# Tuning a helical minibinder against an AsnC-type protein

The target is an HTH asnC-type domain-containing protein from an unclassified Spirochaetota bacterium, and the starting design is a 70-residue minibinder. Every structure here is computed, and each mutation's effect is inferred from the modelled interface rather than measured.

Target: MKIDETDLKIIKIFCKNGRTNNNDIAAQLNISEGTVRNRVNKLLKSDLLIIKGYTNPNKIIDKQIIFLGIKIATSKELDKSAKEVSKLANVTSVSIITGRYDLIVELFIEPHNLINFLSNELTKVDSISSTESFVTLKSYNKWV

Starting design: MSIYEKLQEEVKATMQELNKIYVEVYYKAKKDLENYRKYKPILENLDKAFGKHFELLMELKKKAREAAAQ

The binder lays two helices against the target. The first runs past target I115 and H112, then sets Y26 among target Q64, P111, V135 and L137. The second rests F54 between a target helix and strand, while its K61 and R65 form salt bridges with target D126.

## Mutant 1: K12->L, N19->Y, Y22->N

What these mutations produce is far weaker predicted binding. L12 loses the lysine's hydrogen bond to target N120, and N22 gives up the tyrosine's packing on target V135. Y19 spreads across target P111, H112, L114 and I115, apparently without compensating, though the three effects can't be separated.

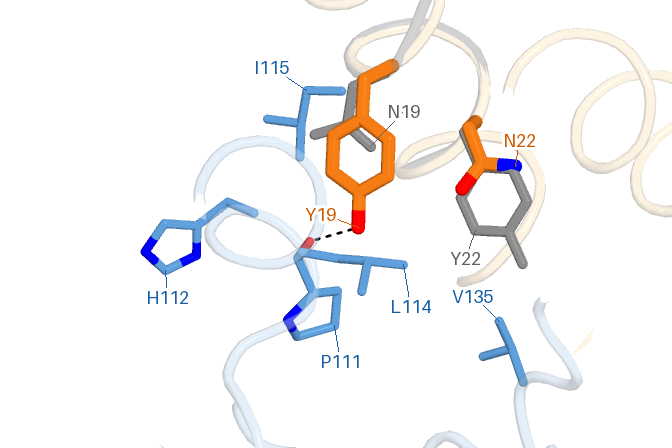
N19->Y and Y22->N near target P111, H112, I115 and V135, with old side chains gray, new ones orange and target residues blue. Throughout, dashed lines are the polar contacts of just the one model drawn; the text goes by what most predictions agree on, which may be fewer bonds.

## Mutant 2: K12->S, M15->V, M58->N

With these in place, the binder is predicted to underperform the working design. S12 loses hold of target S119 and N120, while V15 still meets target I115. N58 trades packing on target T123 and D126 for a hydrogen bond to the I128 backbone. Shorter side chains may cover this surface less well.

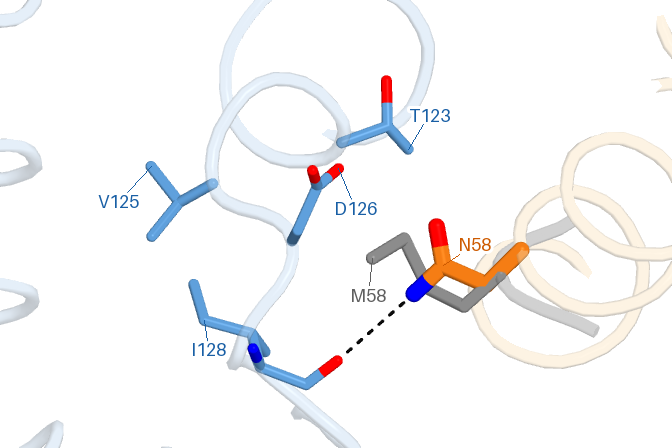
M58->N beside target T123, D126 and I128.

## Mutant 3: K30->L, L57->H, K61->E

This mutant shows a large loss in predicted affinity. The model can't place it reliably, so its contacts are unknown. Originally, K30 lies against target L137, L57 against S119 and T123, and K61 pairs with D126. Putting glutamate beside that aspartate is a plausible source of repulsion.

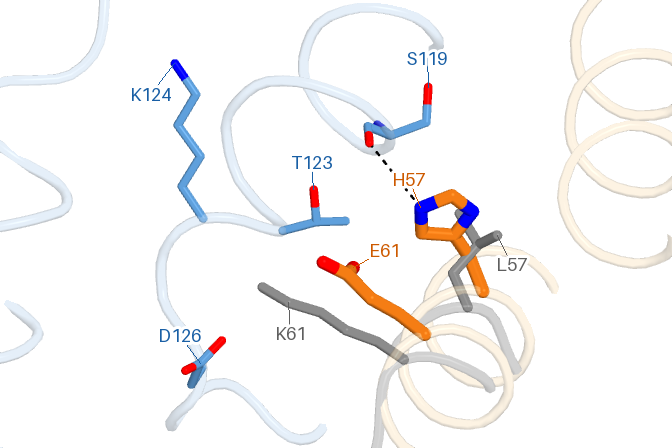
L57->H and K61->E with target S119, T123 and D126.

## Mutant 4: M15->K

One change is made, M15->K, and predicted binding declines. Lysine keeps methionine's contact with target I115 and adds a hydrogen bond to N116, but binder Q16 slips off I115. An uncharged side chain may be better company for that greasy isoleucine.

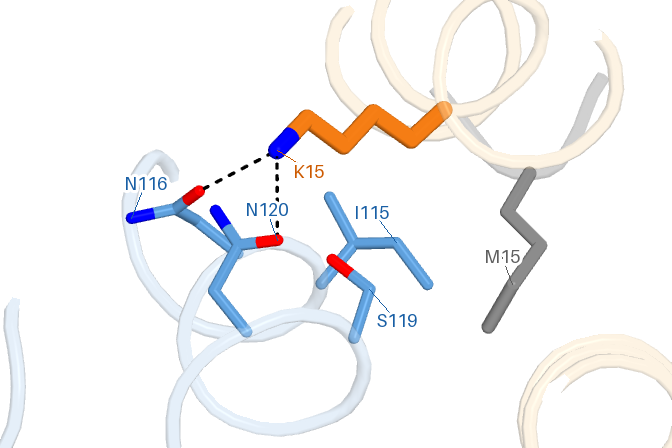
M15->K near target I115 and N116.

## Mutant 5: E55->S

With E55->S, the modelled complex stays about as strong as before. Packing on target S130 gives way to a hydrogen bond with the S129 backbone, seemingly an even trade. The working design keeps E55.

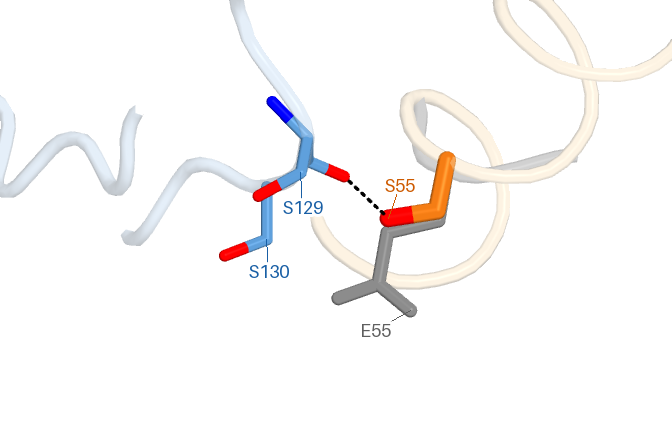
E55->S alongside target S129 and S130.

## Mutant 6: K12->A, M15->F, Y22->N

These mutations may render the binder less potent, as modelled. F15 takes over methionine's contact with target I115, but A12 has no hydrogen bond to target N120, and N22 leaves target V135. Both losses echo the first mutant, though neither is tested alone.

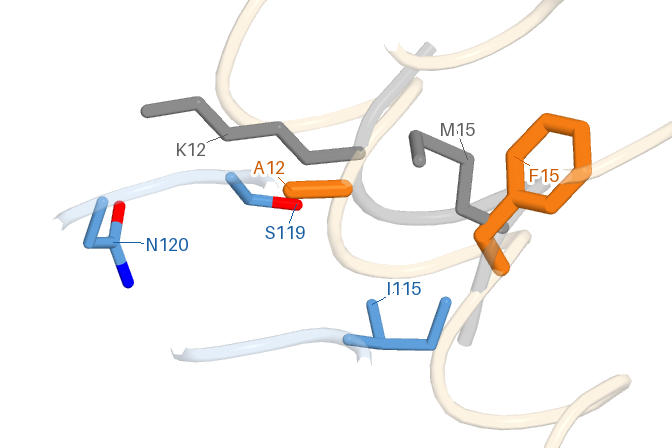
K12->A and M15->F facing target I115, S119 and N120.

## Mutant 7: Q16->F

What Q16->F produces is essentially unaltered predicted binding. The ring keeps glutamine's contact with target I115 and also reaches N116. Extra touching evidently isn't enough here, and Q16 stays.

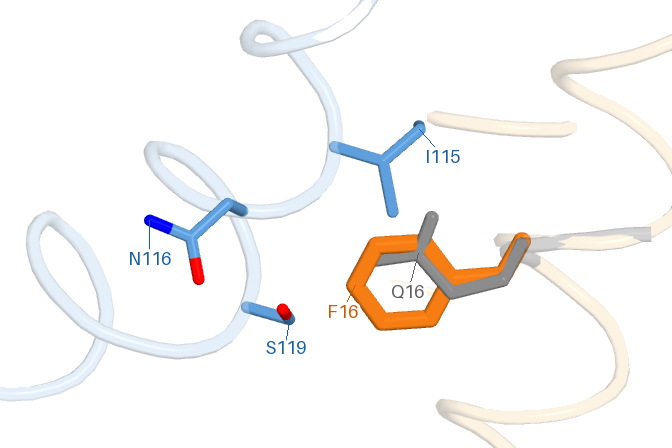
Q16->F next to target I115 and N116.

## Mutant 8: Q16->K, Y26->F, E55->K

With this trio in place, the binder roughly matches the working design in predicted affinity. K16 only grazes target I115, and K55 leaves target S130 to brush S129. F26 loses tyrosine's hydrogen bonds to target Q64 and the T136 backbone but keeps its packing, suggesting the ring matters more than the hydroxyl. None is adopted.

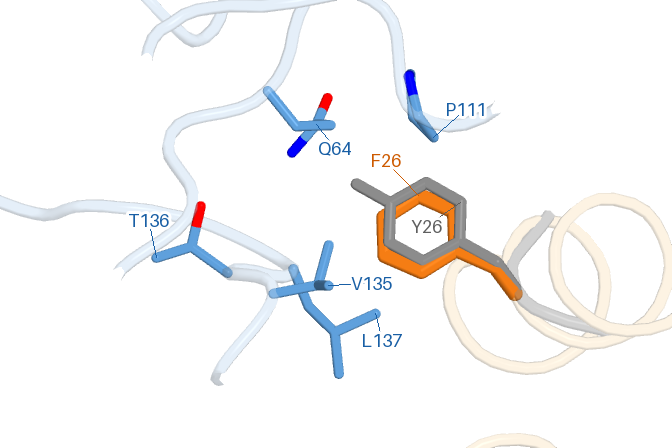
Y26->F among target Q64, P111, V135, T136 and L137.

## Mutant 9: F50->V

F50->V gives approximate parity in predicted affinity. Valine still reaches target I115, so a smaller hydrophobic group seems sufficient. In this model, binder D47 also sits close to the like-charged target E132. F50 is retained.

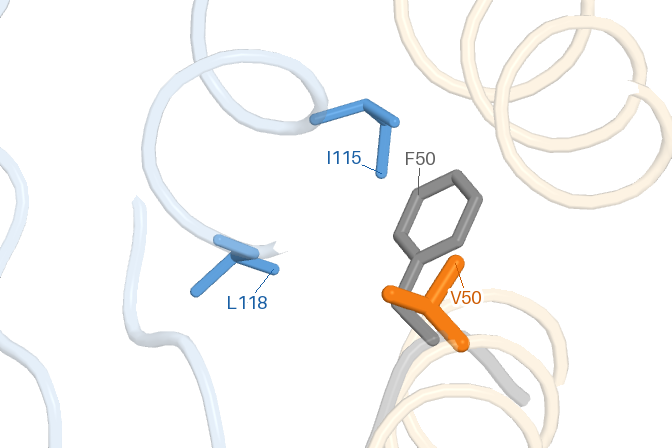
F50->V near target I115 and L118.

## Mutant 10: A29->S

The binder takes A29->S, with no real change in predicted binding. Both residues only skim target L137. Elsewhere, binder Y22 replaces Y26 as the hydrogen-bond partner of target Q64, at no apparent cost. A29 stays.

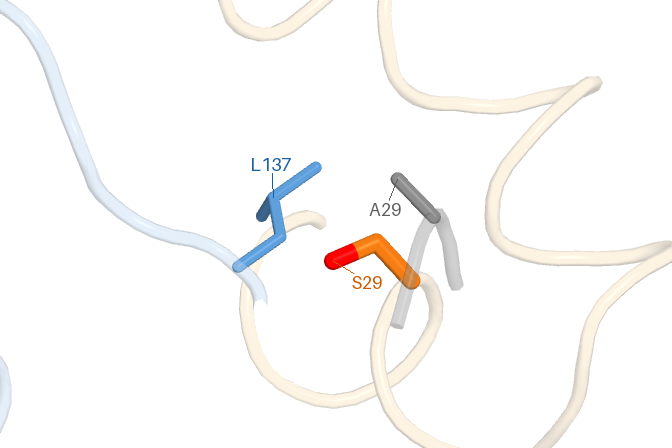
A29->S beside target L137.

## Mutant 11: D47->N

Owing to D47->N, the modelled complex strengthens. Both side chains rest on target S133, so that contact doesn't explain the gain. Asparagine keeps aspartate's shape without its charge, which may ease repulsion from target E132. Binder M15 also picks up target S119, and Y22 again takes over the bond to target Q64. This becomes the working design.

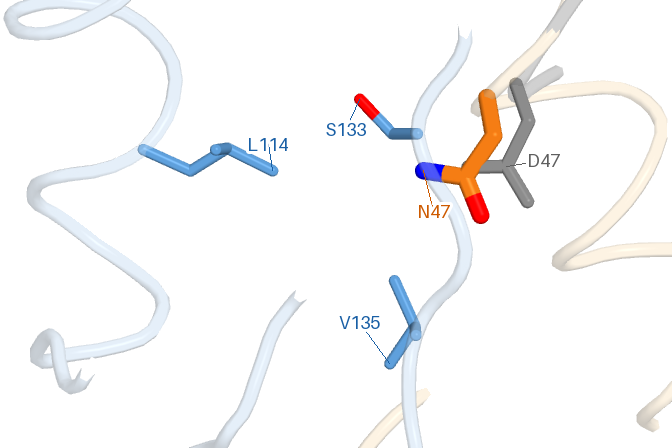
D47->N with target L114, S133 and V135.

## Mutant 12: N19->L, E24->K, R65->K

These mutations may render the binder more potent than the working design, as modelled. L19 gives up a hydrogen bond to the target's H112 backbone and packs against H112 and I115, a reasonable setting for leucine. K24, like the glutamate before it, makes no lasting contact, and K65 preserves the salt bridge to target D126.

Binder Y26 regains its hydrogen bonds, and K30 adds one to target Q64. No single mutation can be credited, and all three carry forward.

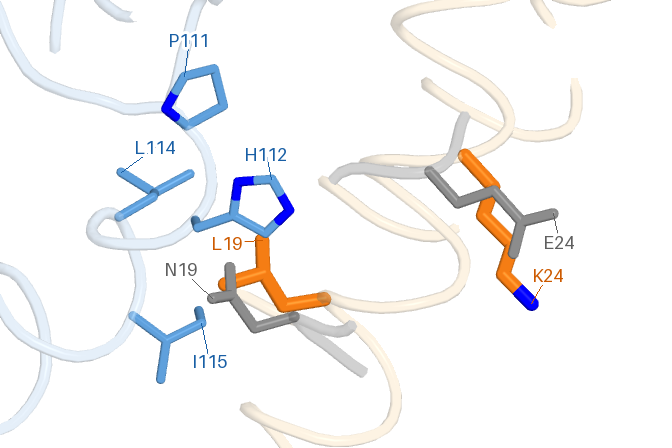
N19->L and E24->K, shown with target P111, H112, L114 and I115.

## Mutant 13: M15->A, Y26->Q, K30->F

What this set produces is much weaker predicted binding. A15 still touches target I115, but Q26 keeps only target L137 from the ring's broad footprint. F30 packs on L137 in place of lysine's hydrogen bonds to target Q64 and the L137 backbone. Since F26 was tolerated, losing the ring is a likely contributor.

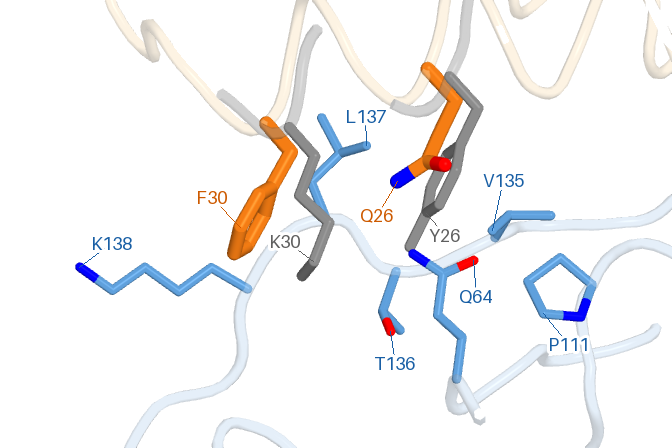
Y26->Q and K30->F around target Q64, P111, V135 and L137.

## Mutant 14: L7->Q

With L7->Q in place, the binder is predicted to outperform the working design. Neither residue makes a stable contact with the target, so the contacts leave this result unexplained. Q7 joins the working design.

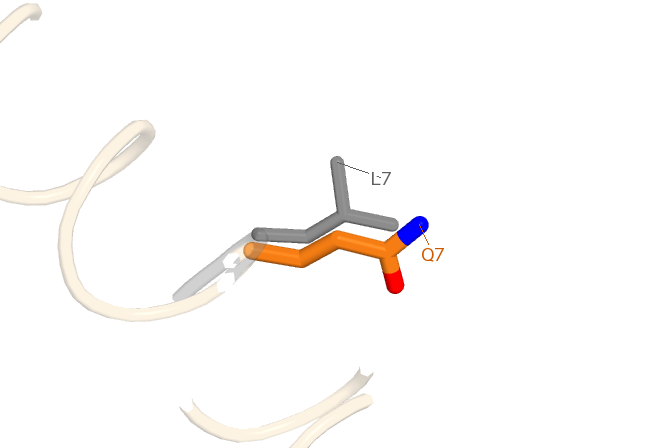
L7->Q, with no target residue close enough to draw.

## Mutant 15: Q16->N, L19->D, L57->A

This mutant shows a large loss in predicted affinity. N16 scarcely reaches target I115, and D19 drops target H112 while placing a charge against I115. A57 loses leucine's packing on target S119 and T123. Thinner hydrophobic cover along the target helix is a plausible cause.

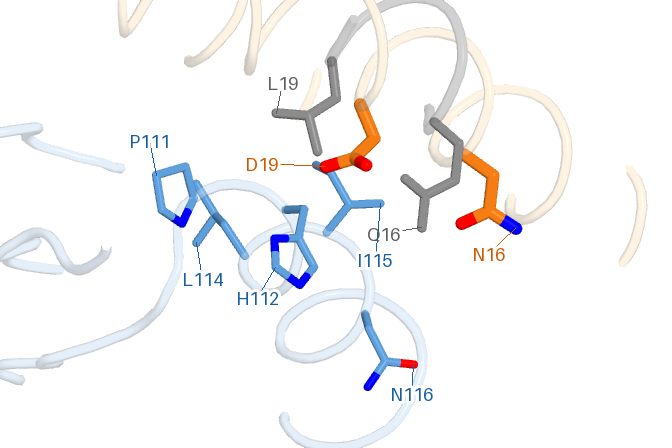
L19->D and Q16->N near target H112, I115 and N116.

## Mutant 16: Y36->L

The change is Y36->L, and predicted binding stays about level. Leucine packs on target L137 as tyrosine does, so this contact seems not to need an aromatic ring. Y36 is kept.

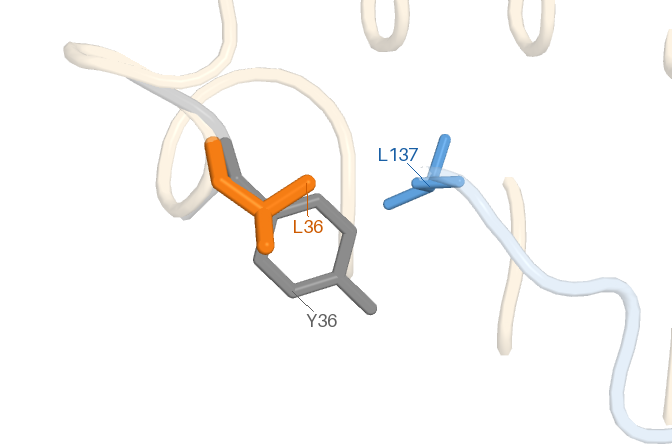
Y36->L against target L137.

## The final design

The best design overall is mutant 14, which carries L7->Q, N19->L, E24->K, D47->N and R65->K. Its predicted binding is far better than the starting design's, and its interface is modelled with confidence.

Final design: MSIYEKQQEEVKATMQELLKIYVKVYYKAKKDLENYRKYKPILENLNKAFGKHFELLMELKKKAKEAAAQ

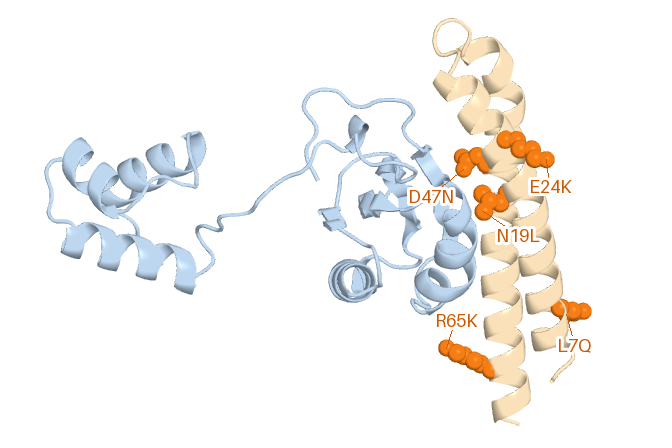
The final complex, with the target pale blue, the binder pale orange and side chains that differ from the start as orange spheres.

## What this target wants

The predictions favor hydrophobic cover along the target helix, with binder M15 and L19 on I115 and L57 on S119 and T123. Binder F54, never varied, packs broadly between that helix and the neighboring strand. Position 26 appears to need an aromatic ring against target P111, V135 and L137, with the hydroxyl optional.

Among polar positions, the models favor neutral asparagine at binder 47, and the best design keeps positive charges at 61 and 65 facing target D126. K12, Y22 and K30 look worth preserving, though they were only changed in combination. Positions 16, 29, 36, 50 and 55 tolerate some substitution, and glutamine is preferred to leucine at 7 for reasons the contacts don't reveal.

The clearest things to avoid in these predictions are lysine at 15 and aspartate at 47. Evidence from combined mutations also warns against tyrosine or aspartate at 19, losing the ring at 26, replacing L57, and placing an acid opposite target D126.